Study notes on a minibinder for a colicin E3/pyocin S6 family cytotoxin

The target is a cytotoxin of the colicin E3/pyocin S6 family from Enterobacterales, and the chain shown may be one domain of it. Colicin E3 itself is a bacterial toxin that kills by cutting ribosomal RNA.

Target sequence: MLRLKKAEEEKKRQGVKDKGHDYHPAPKTEEIKGLGELKPGKDKTPKQGGAGTRKRWLGDKGRKIYEWDYQHGEIEGYRASDGQHLGAFDPKTGKQLKPADPKRNIKKYL

The binder is a minibinder of 76 residues, and the working design at the outset is this one.

Starting design: GLEALIRALEAYAERIDASVPDFKDRLKDIMRQVNVALDRAERRLRQAGSPASQARYRSYIDRLDAVLERFWNAIQ

Co-folded model of the target and the binder:
């Protein structure tokens, strides 16, 4: 069993409560194969529900911030300069799954 | 303006010291500032009306990209 998967499954069972909600534990950096070289980011954006912050990476040689979407199991991409949303991406393939939403940003959490 | 900022960033890149406290966090903050400068240079390139101005802003973008890559390679 993957170390990250095991830890997230334990937290899911204890902290999230099984109420029919989807929950996708954050992958380890090395499991994200579709977005090129990644480096650790400063986790600043609060999770929905108030428990801690979203897992974050820097990518595209520092031009992008990626954050994990625990509900959908996707990578949310943001422009590093201003925090503007760039879309949602598949962690394994890098395929864009959802378009950029101009109303979304992480400017407060840069 | 942009020239002075780029020269300061290039000078900083020549003097990177990984032993300073909070090096990685400080460098990540500086990299975000480089990205802000890149956005500014790109806007000015789109607005430039002469070949001389276009060449200048292309040069700024190239220098900022080079500095950003140097900072990226300095993060572990």
């Amino acid at each position: 069993m993957l170390r990250l998967k095991k830890a997230e499954e334990e937290k899911k069972r204890q902290g999230v409560k099984d109420k029919g909600h989807d929950y996708h534990p954050a992958p380890k950096t090395e499991e994200i194969k579709g977005l090129g070289e990644l480096k650790p980011g400063k986790d600043k954006t609060p999770k929905q529900g108030g428990a801690g912050t979203r897992k974050r990476w820097l990518g595209d040689k520092g031009r992008k911030i990626y954050e994990w979407d625990y509900q959908h199991g996707e990578i949310e991409g943001y422009r590093a300069s201003d925090g503007q949303h760039l879309g949602a991406f598949d962690p394994k393939t890098g395929k864009q799954l959802k378009p950029a939403d101009p109303k979304r940003n992480i400017k407060k959490y840069l | 303006g942009l020239e002075a900022l780029i020269r300061a960033l290039e000078a900083y890149a020549e003097r990177i010291d990984a032993s300073v406290p909070d090096f990685k966090d400080r460098l990540k903050d500086i990299m975000r500032q480089v990205n802000v400068a890149l956005d500014r240079a790109e806007r000015r390139l789109r607005q430039a009306g002469s070949p001389a101005s276009q060449a200048r802003y292309r040069s700024y973008i190239d220098r900022l990209d080079a500095v950003l890559e140097r900072f990226w390679n300095a993060i572990q």

The starting design meets the target with its second and third helices and the short loop at its end. On helix 3, the binder's W72 is the broadest contact: it lies against the target's E37, L38, K39, L58, G59, K61 and G62, with a hydrogen bond to E37 and one from its own backbone to K39. Nearby, the binder's E69 pairs with the target's K61, D65 pairs with R63, and L68 rests on R63. On helix 2, K28 reaches the backbone of P40 and touches L58, N35 reaches the backbone of G62, and V36 and D39 meet S81. The target's side of this interface is rich in lysine and arginine.

Every structure here is a computed model, and every verdict on binding is a model's score of a predicted interface, not a laboratory measurement. Each change below is made to the working design, which is replaced only when a design is predicted to bind better.

Q: The binder's L68, on helix 3, rests on the target's R63. Describe how the L68V variant binds the target compared with the working design.
A: It is predicted to bind more weakly, so L68 stays. V68 sits against the target's K61 instead of R63. Valine is the smaller side chain, which probably leaves it less to cover this patch with.

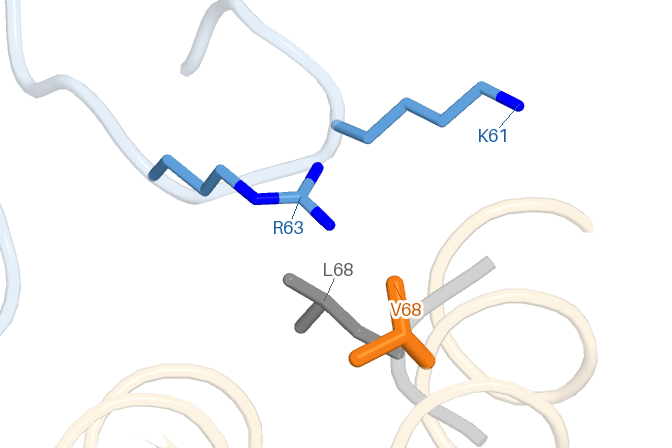
Close-up of L68V, with the old side chain in gray, the new one in orange and the target's K61 and R63 in blue. The close-ups each come from a single predicted structure, whose polar contacts are dashed; the description keeps to bonds found in a majority of the models.

Q: One turn-neighbor along, the binder's E69 forms a salt bridge with the target's K61. Which direction does the affinity for the target move with E69R?
A: Sharply downward, by prediction, and E69 is kept. The model can't place R69 with any confidence, so there are no new contacts to read. The likely reason is charge: an arginine would face a lysine where an acid used to pair with it.

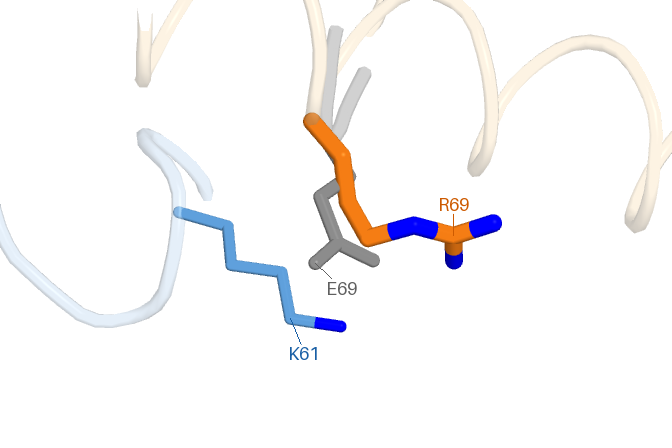
Close-up of E69R, with the target's K61.

Q: Back at L68, which rests on the target's R63, the change is now to methionine. Judge the L68M variant: does binding to the target drop?
A: No, it is predicted to hold about steady, and with no gain the working design stays as it is. M68 makes only a faint contact with the target's K61, while the binder's D25 picks up a salt bridge with K42. Methionine is close to leucine in size and is also nonpolar, which may be why it is tolerated better than valine.

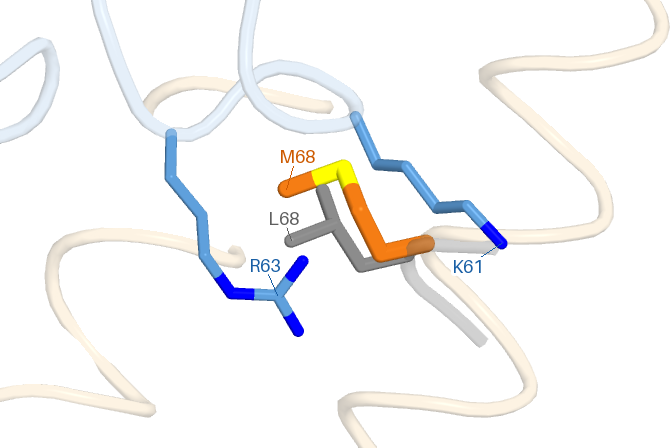
Close-up of L68M, with the target's K61 and R63.

Q: On helix 2, the binder's V36 lies against the target's S81. What happens to binding if we go with V36T?
A: It gets weaker, the model predicts, and V36 remains. T36 keeps only a slight touch on S81. Threonine is about as large as valine but more polar, so the loss probably reflects polarity more than size.

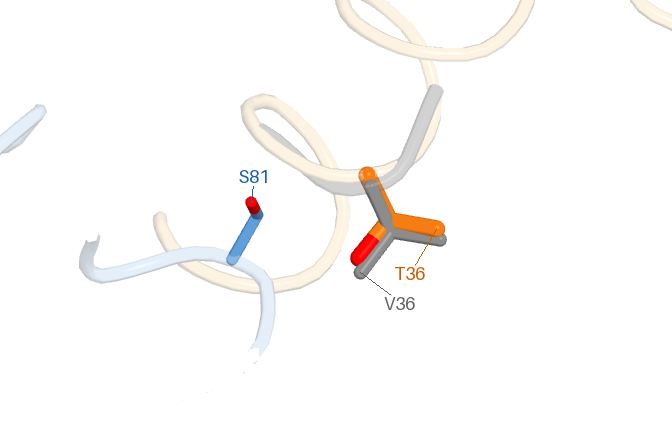
Close-up of V36T, with the target's S81.

Q: The binder's E69 pairs with the target's K61, and this time a large aromatic residue takes its place. Any binding benefit from E69W?
A: None; it is a predicted liability, and E69 stays. W69 does lie against K61, but the salt bridge is gone. Elsewhere, the binder's E42 gains a salt bridge with the target's R63 while D65 loses its own, and D25 comes away from K42. It seems that bulk against this lysine doesn't make up for the missing negative charge.

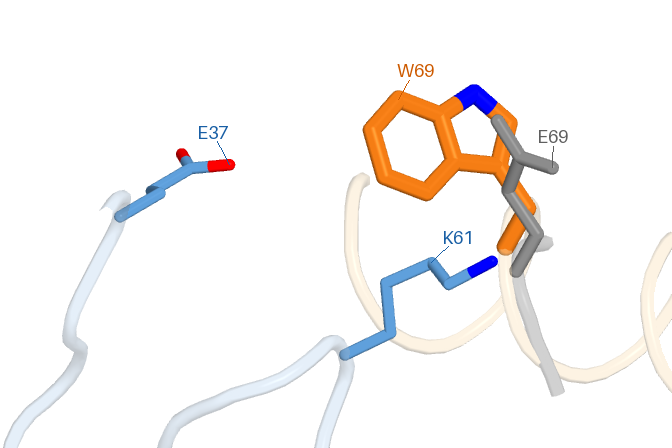
Close-up of E69W, with the target's E37 and K61.

Q: Three changes come together. The binder's K24 has no steady contact with the target, E69 pairs with K61, and I75 touches K39 and hydrogen-bonds to it through its own backbone. Describe how the K24R + E69D + I75T variant binds the target compared with the working design.
A: It is predicted to bind more tightly, and it becomes the working design. R24 still has no steady contact, D69 keeps the salt bridge with K61, and T75 adds a hydrogen bond to K39 beside the backbone one. The binder's D39 and L38 now engage R63, but K28 loses both P40 and L58 and ends up near K44, another positive charge. The extra bond at K39 may help, but the three changes can't be separated here.

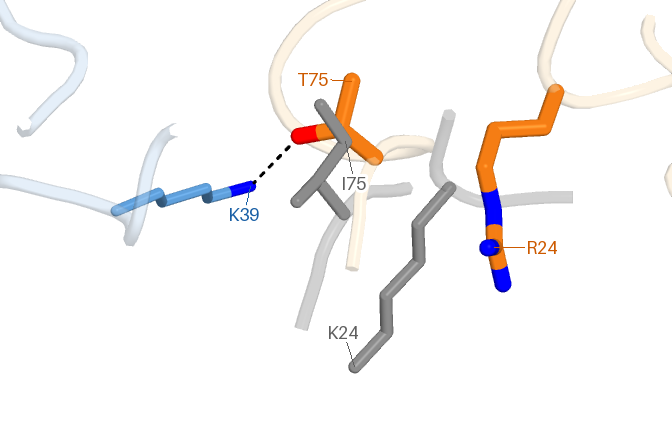
Close-up of I75T and K24R, with the target's K39.

Q: In the working design, the binder's K28 on helix 2 sits close to the target's K44, like charge near like. Which direction does the affinity for the target move with K28I?
A: Upward, by prediction, and the change is carried forward. I28 rests on the target's L58. Around it, the binder's R24 now hydrogen-bonds to the backbone of P40, and D25 touches K42 and forms a salt bridge with it, though L38 and D39 let go of R63. The likely reason is that a nonpolar side chain suits L58 better than a lysine suits K44.

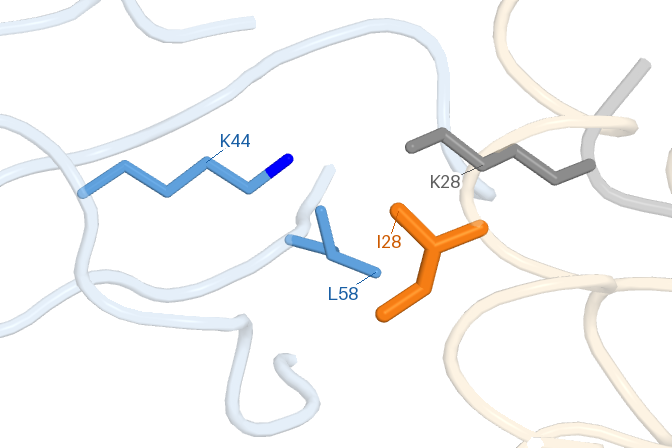
Close-up of K28I, with the target's K44 and L58.

Q: The binder's N35, midway along helix 2, hydrogen-bonds to the backbone of the target's G62 and touches R63 and S81. Judge the N35R variant: does binding to the target drop?
A: Yes, it is predicted to drop a long way, and N35 stays. R35 still touches R63 and S81 but no longer bonds to G62. A long, positively charged side chain beside R63 is probably a poor match in both size and charge.

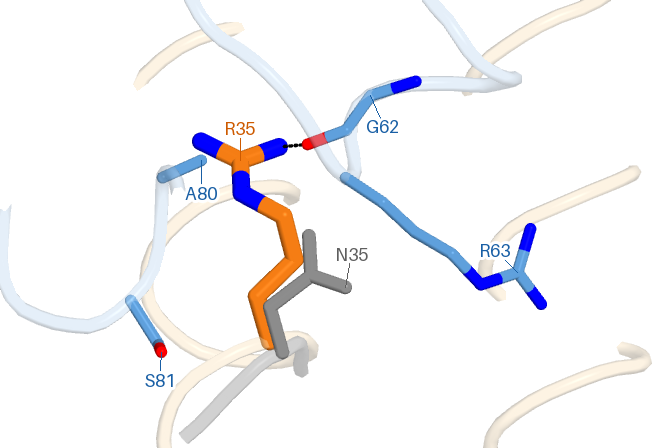
Close-up of N35R, with the target's G62, R63, A80 and S81.

Q: Another three changes arrive together. The binder's D39 hydrogen-bonds to the target's S81, W72 covers the stretch from E37 to K39 along with L58, G59, K61 and G62, and T75 holds K39 through its backbone. What happens to binding if we go with D39Y + W72Y + T75S?
A: It gets much weaker, the model predicts, and the working design is unchanged. None of the three new residues can be placed with confidence. Tyrosine is smaller than tryptophan, so lost coverage at position 72 is one plausible cause, but nothing here isolates it from the other two changes.

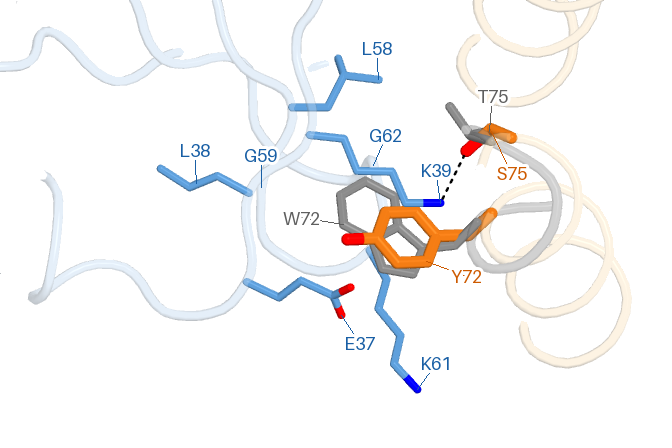
Close-up of W72Y and T75S, with the target's E37, L38, K39, L58, G59, K61 and G62.

Q: The binder's R32 rests on the target's L110, L68 rests on R63, and D69 pairs with K61. Any binding benefit from R32N + L68I + D69M?
A: None; it is predicted to be a serious liability, and all three residues stay as they were. The model again finds no reliable placement for the new side chains. D69M removes the negative charge facing K61, which probably hurts, but the shares of the other two changes remain unknown.

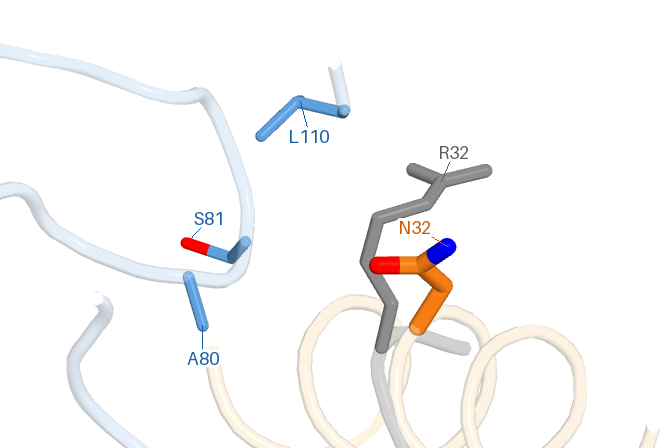
Close-up of R32N laid onto the earlier design's pose, with the target's A80, S81 and L110.

Q: The binder's N35 still bonds to the backbone of the target's G62 and touches R63 and S81. Describe how the N35A variant binds the target compared with the working design.
A: It is predicted to bind more tightly, and it becomes the working design. A35 keeps its touch on R63 and S81 but gives up the bond to G62. The binder's R32 now reaches A80, L38 rests on R63, and D39 pairs with R63, while D65 releases R63 and W72 leaves G59. The small side chain probably lets the helix sit well here, and the bond to G62 appears dispensable.

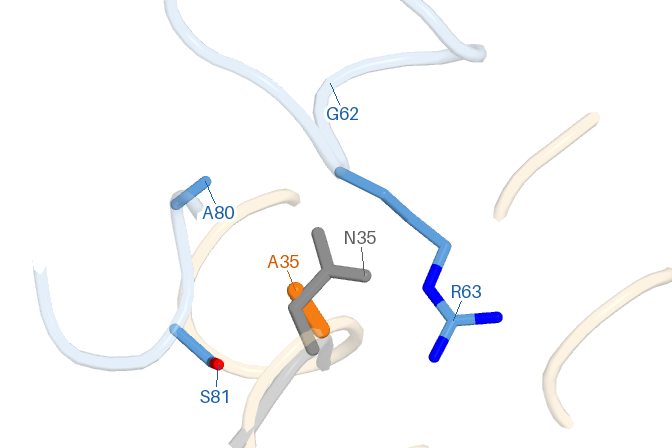
Close-up of N35A, with the target's G62, R63, A80 and S81.

Q: On helix 2, the binder's R24 hydrogen-bonds to the backbone of the target's P40, A35 touches R63 and S81, and E42 pairs with R63. Which direction does the affinity for the target move with R24F + A35R + E42R?
A: Steeply downward, by prediction, and none of the changes is kept. The whole binder settles in a different position. F24 lies on L58, R35 bonds to S81 and pairs with D82 but also sits near the like-charged R79, and R42 finds no steady partner. Bulk at position 35 may be what displaces the binder, though the three changes can't be told apart.

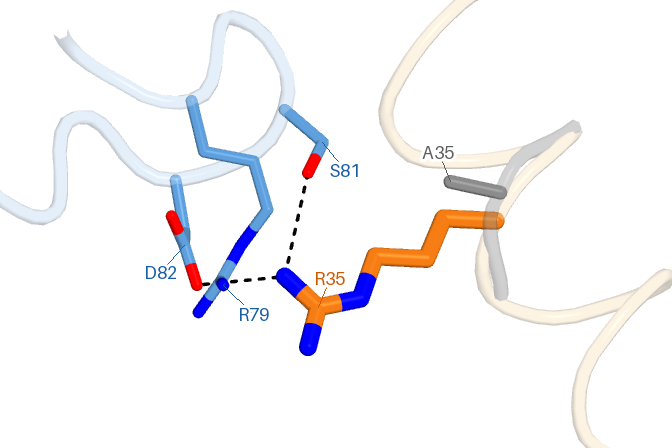
Close-up of A35R, with the old binder laid onto the new pose and the target's R79, S81 and D82.

Q: The binder's M31 only grazes the target's L58 and K61, A35 touches R63 and S81, and L38 rests on R63. Judge the M31I + A35L + L38P variant: does binding to the target drop?
A: Yes, a large drop is predicted, and the working design stands. I31 now touches G62 and L35 touches R63, A80 and S81, but P38 has no steady contact, and the binder's V36 loses S81. Proline tends to disrupt a helix, so L38P is a reasonable suspect, though not an isolated one.

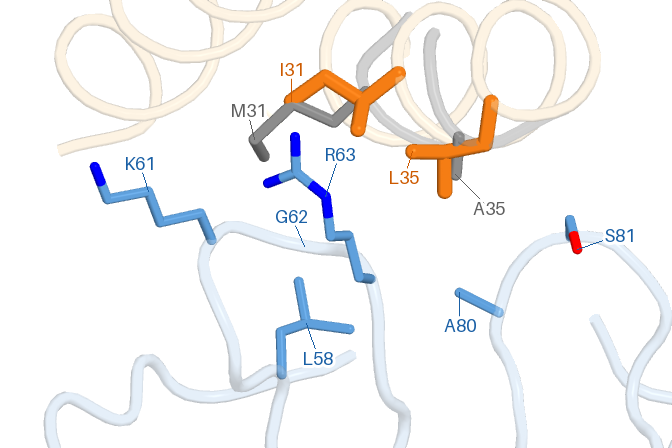
Close-up of A35L and M31I, with the target's L58, K61, G62, R63, A80 and S81.

Q: The binder's R24 hydrogen-bonds to the backbone of the target's P40, L38 rests on R63, and Q76, at the very end of the chain, just brushes K39. What happens to binding if we go with R24P + L38K + Q76E?
A: It becomes far weaker, the model predicts, and the changes are dropped. P24 has no steady contact, K38 sits near the like-charged R63, and E76 brushes K39 much as before. The binder's R32 also loses A80 and the backbone of S81. A proline in helix 2 and a lysine facing an arginine are both plausible causes, and this design can't choose between them.

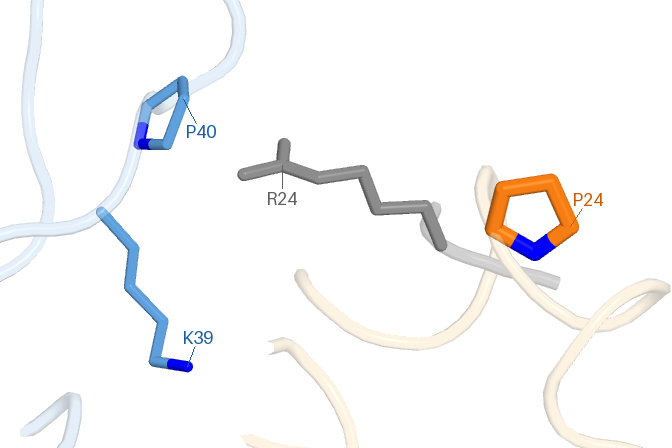
Close-up of R24P, with the target's K39 and P40.

Q: The binder's D69 touches the target's K61 and forms a salt bridge with it. Any binding benefit from D69E?
A: No benefit and no harm, by prediction, so D69 stays. E69 makes the same contact and the same salt bridge. Both side chains are acids, which seems to be what K61 asks for.

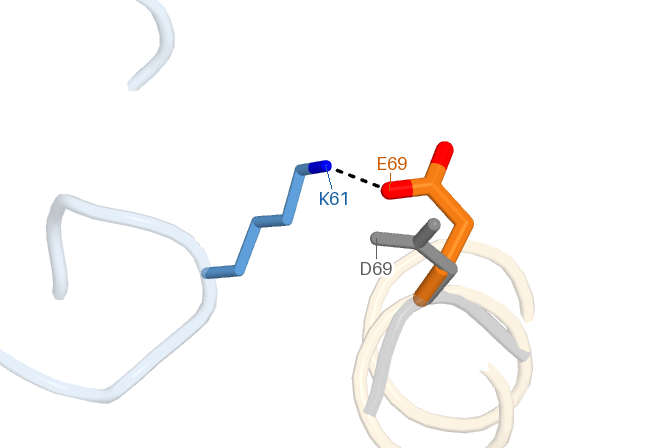
Close-up of D69E, with the target's K61.

Q: Toward the end of helix 2, the binder's E42 forms a salt bridge with the target's R63. Describe how the E42R variant binds the target compared with the working design.
A: It is predicted to bind about as well, and E42 is retained. R42 sits near R63 with the same charge, and A35, L38 and D39 lose their contacts with that arginine. The binder's D65, however, gains a salt bridge with R63, which may offset the losses.

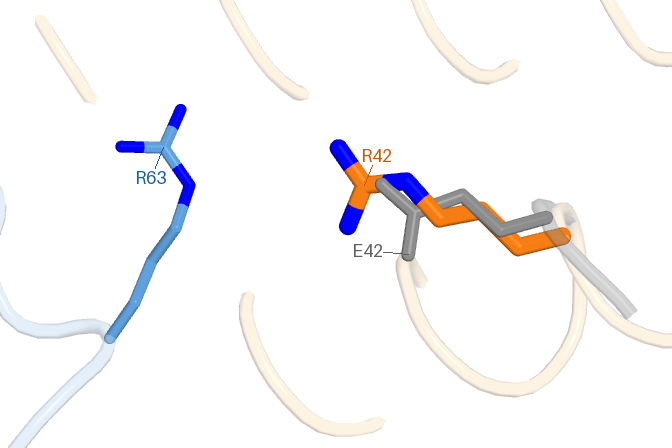
Close-up of E42R, with the target's R63.

The best design overall is therefore the one that carries K24R, K28I, N35A, E69D and I75T. It is predicted to bind far better than the starting design.

Final design: GLEALIRALEAYAERIDASVPDFRDRLIDIMRQVAVALDRAERRLRQAGSPASQARYRSYIDRLDAVLDRFWNATQ

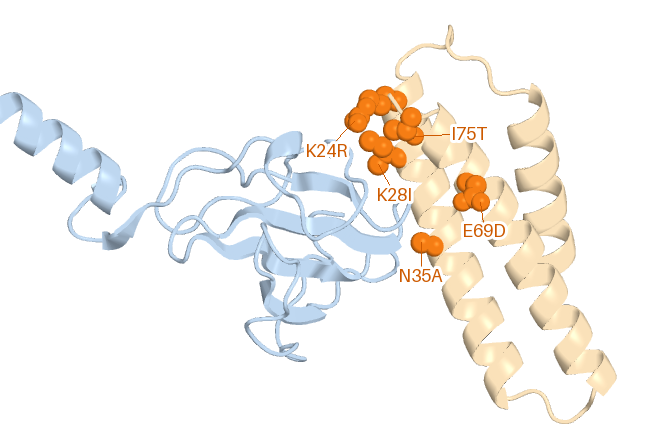
The whole final complex, with the target in pale blue, the binder in pale orange and the side chains that differ from the start as orange spheres.

What does this target want from a binder? The predictions favor negative charge against its lysines and arginines. Position 69 is the clearest case: aspartate and glutamate do equally well against K61, tryptophan does worse and arginine far worse. In the final model, D25 pairs with K42, and D39 and E42 pair with R63. The partner at R63 looks replaceable, since E42R costs little when D65 steps in.

Nonpolar side chains suit a few spots. Position 28 favors isoleucine over lysine, against L58. Position 36 favors valine over threonine, beside S81. Position 68 accepts leucine or methionine but does worse with valine. Position 35 favors something small: alanine beats asparagine, and arginine is much worse on its own.

Other positions carry more doubt, because they changed only in company. W72 has the broadest contact, R24 and R32 reach the target's backbone, and T75 holds K39, so keeping them is sensible but not separately tested. The things to avoid are positive charge at positions 35 and 69 and, more tentatively, proline within helix 2, since both designs containing one are predicted to be far weaker.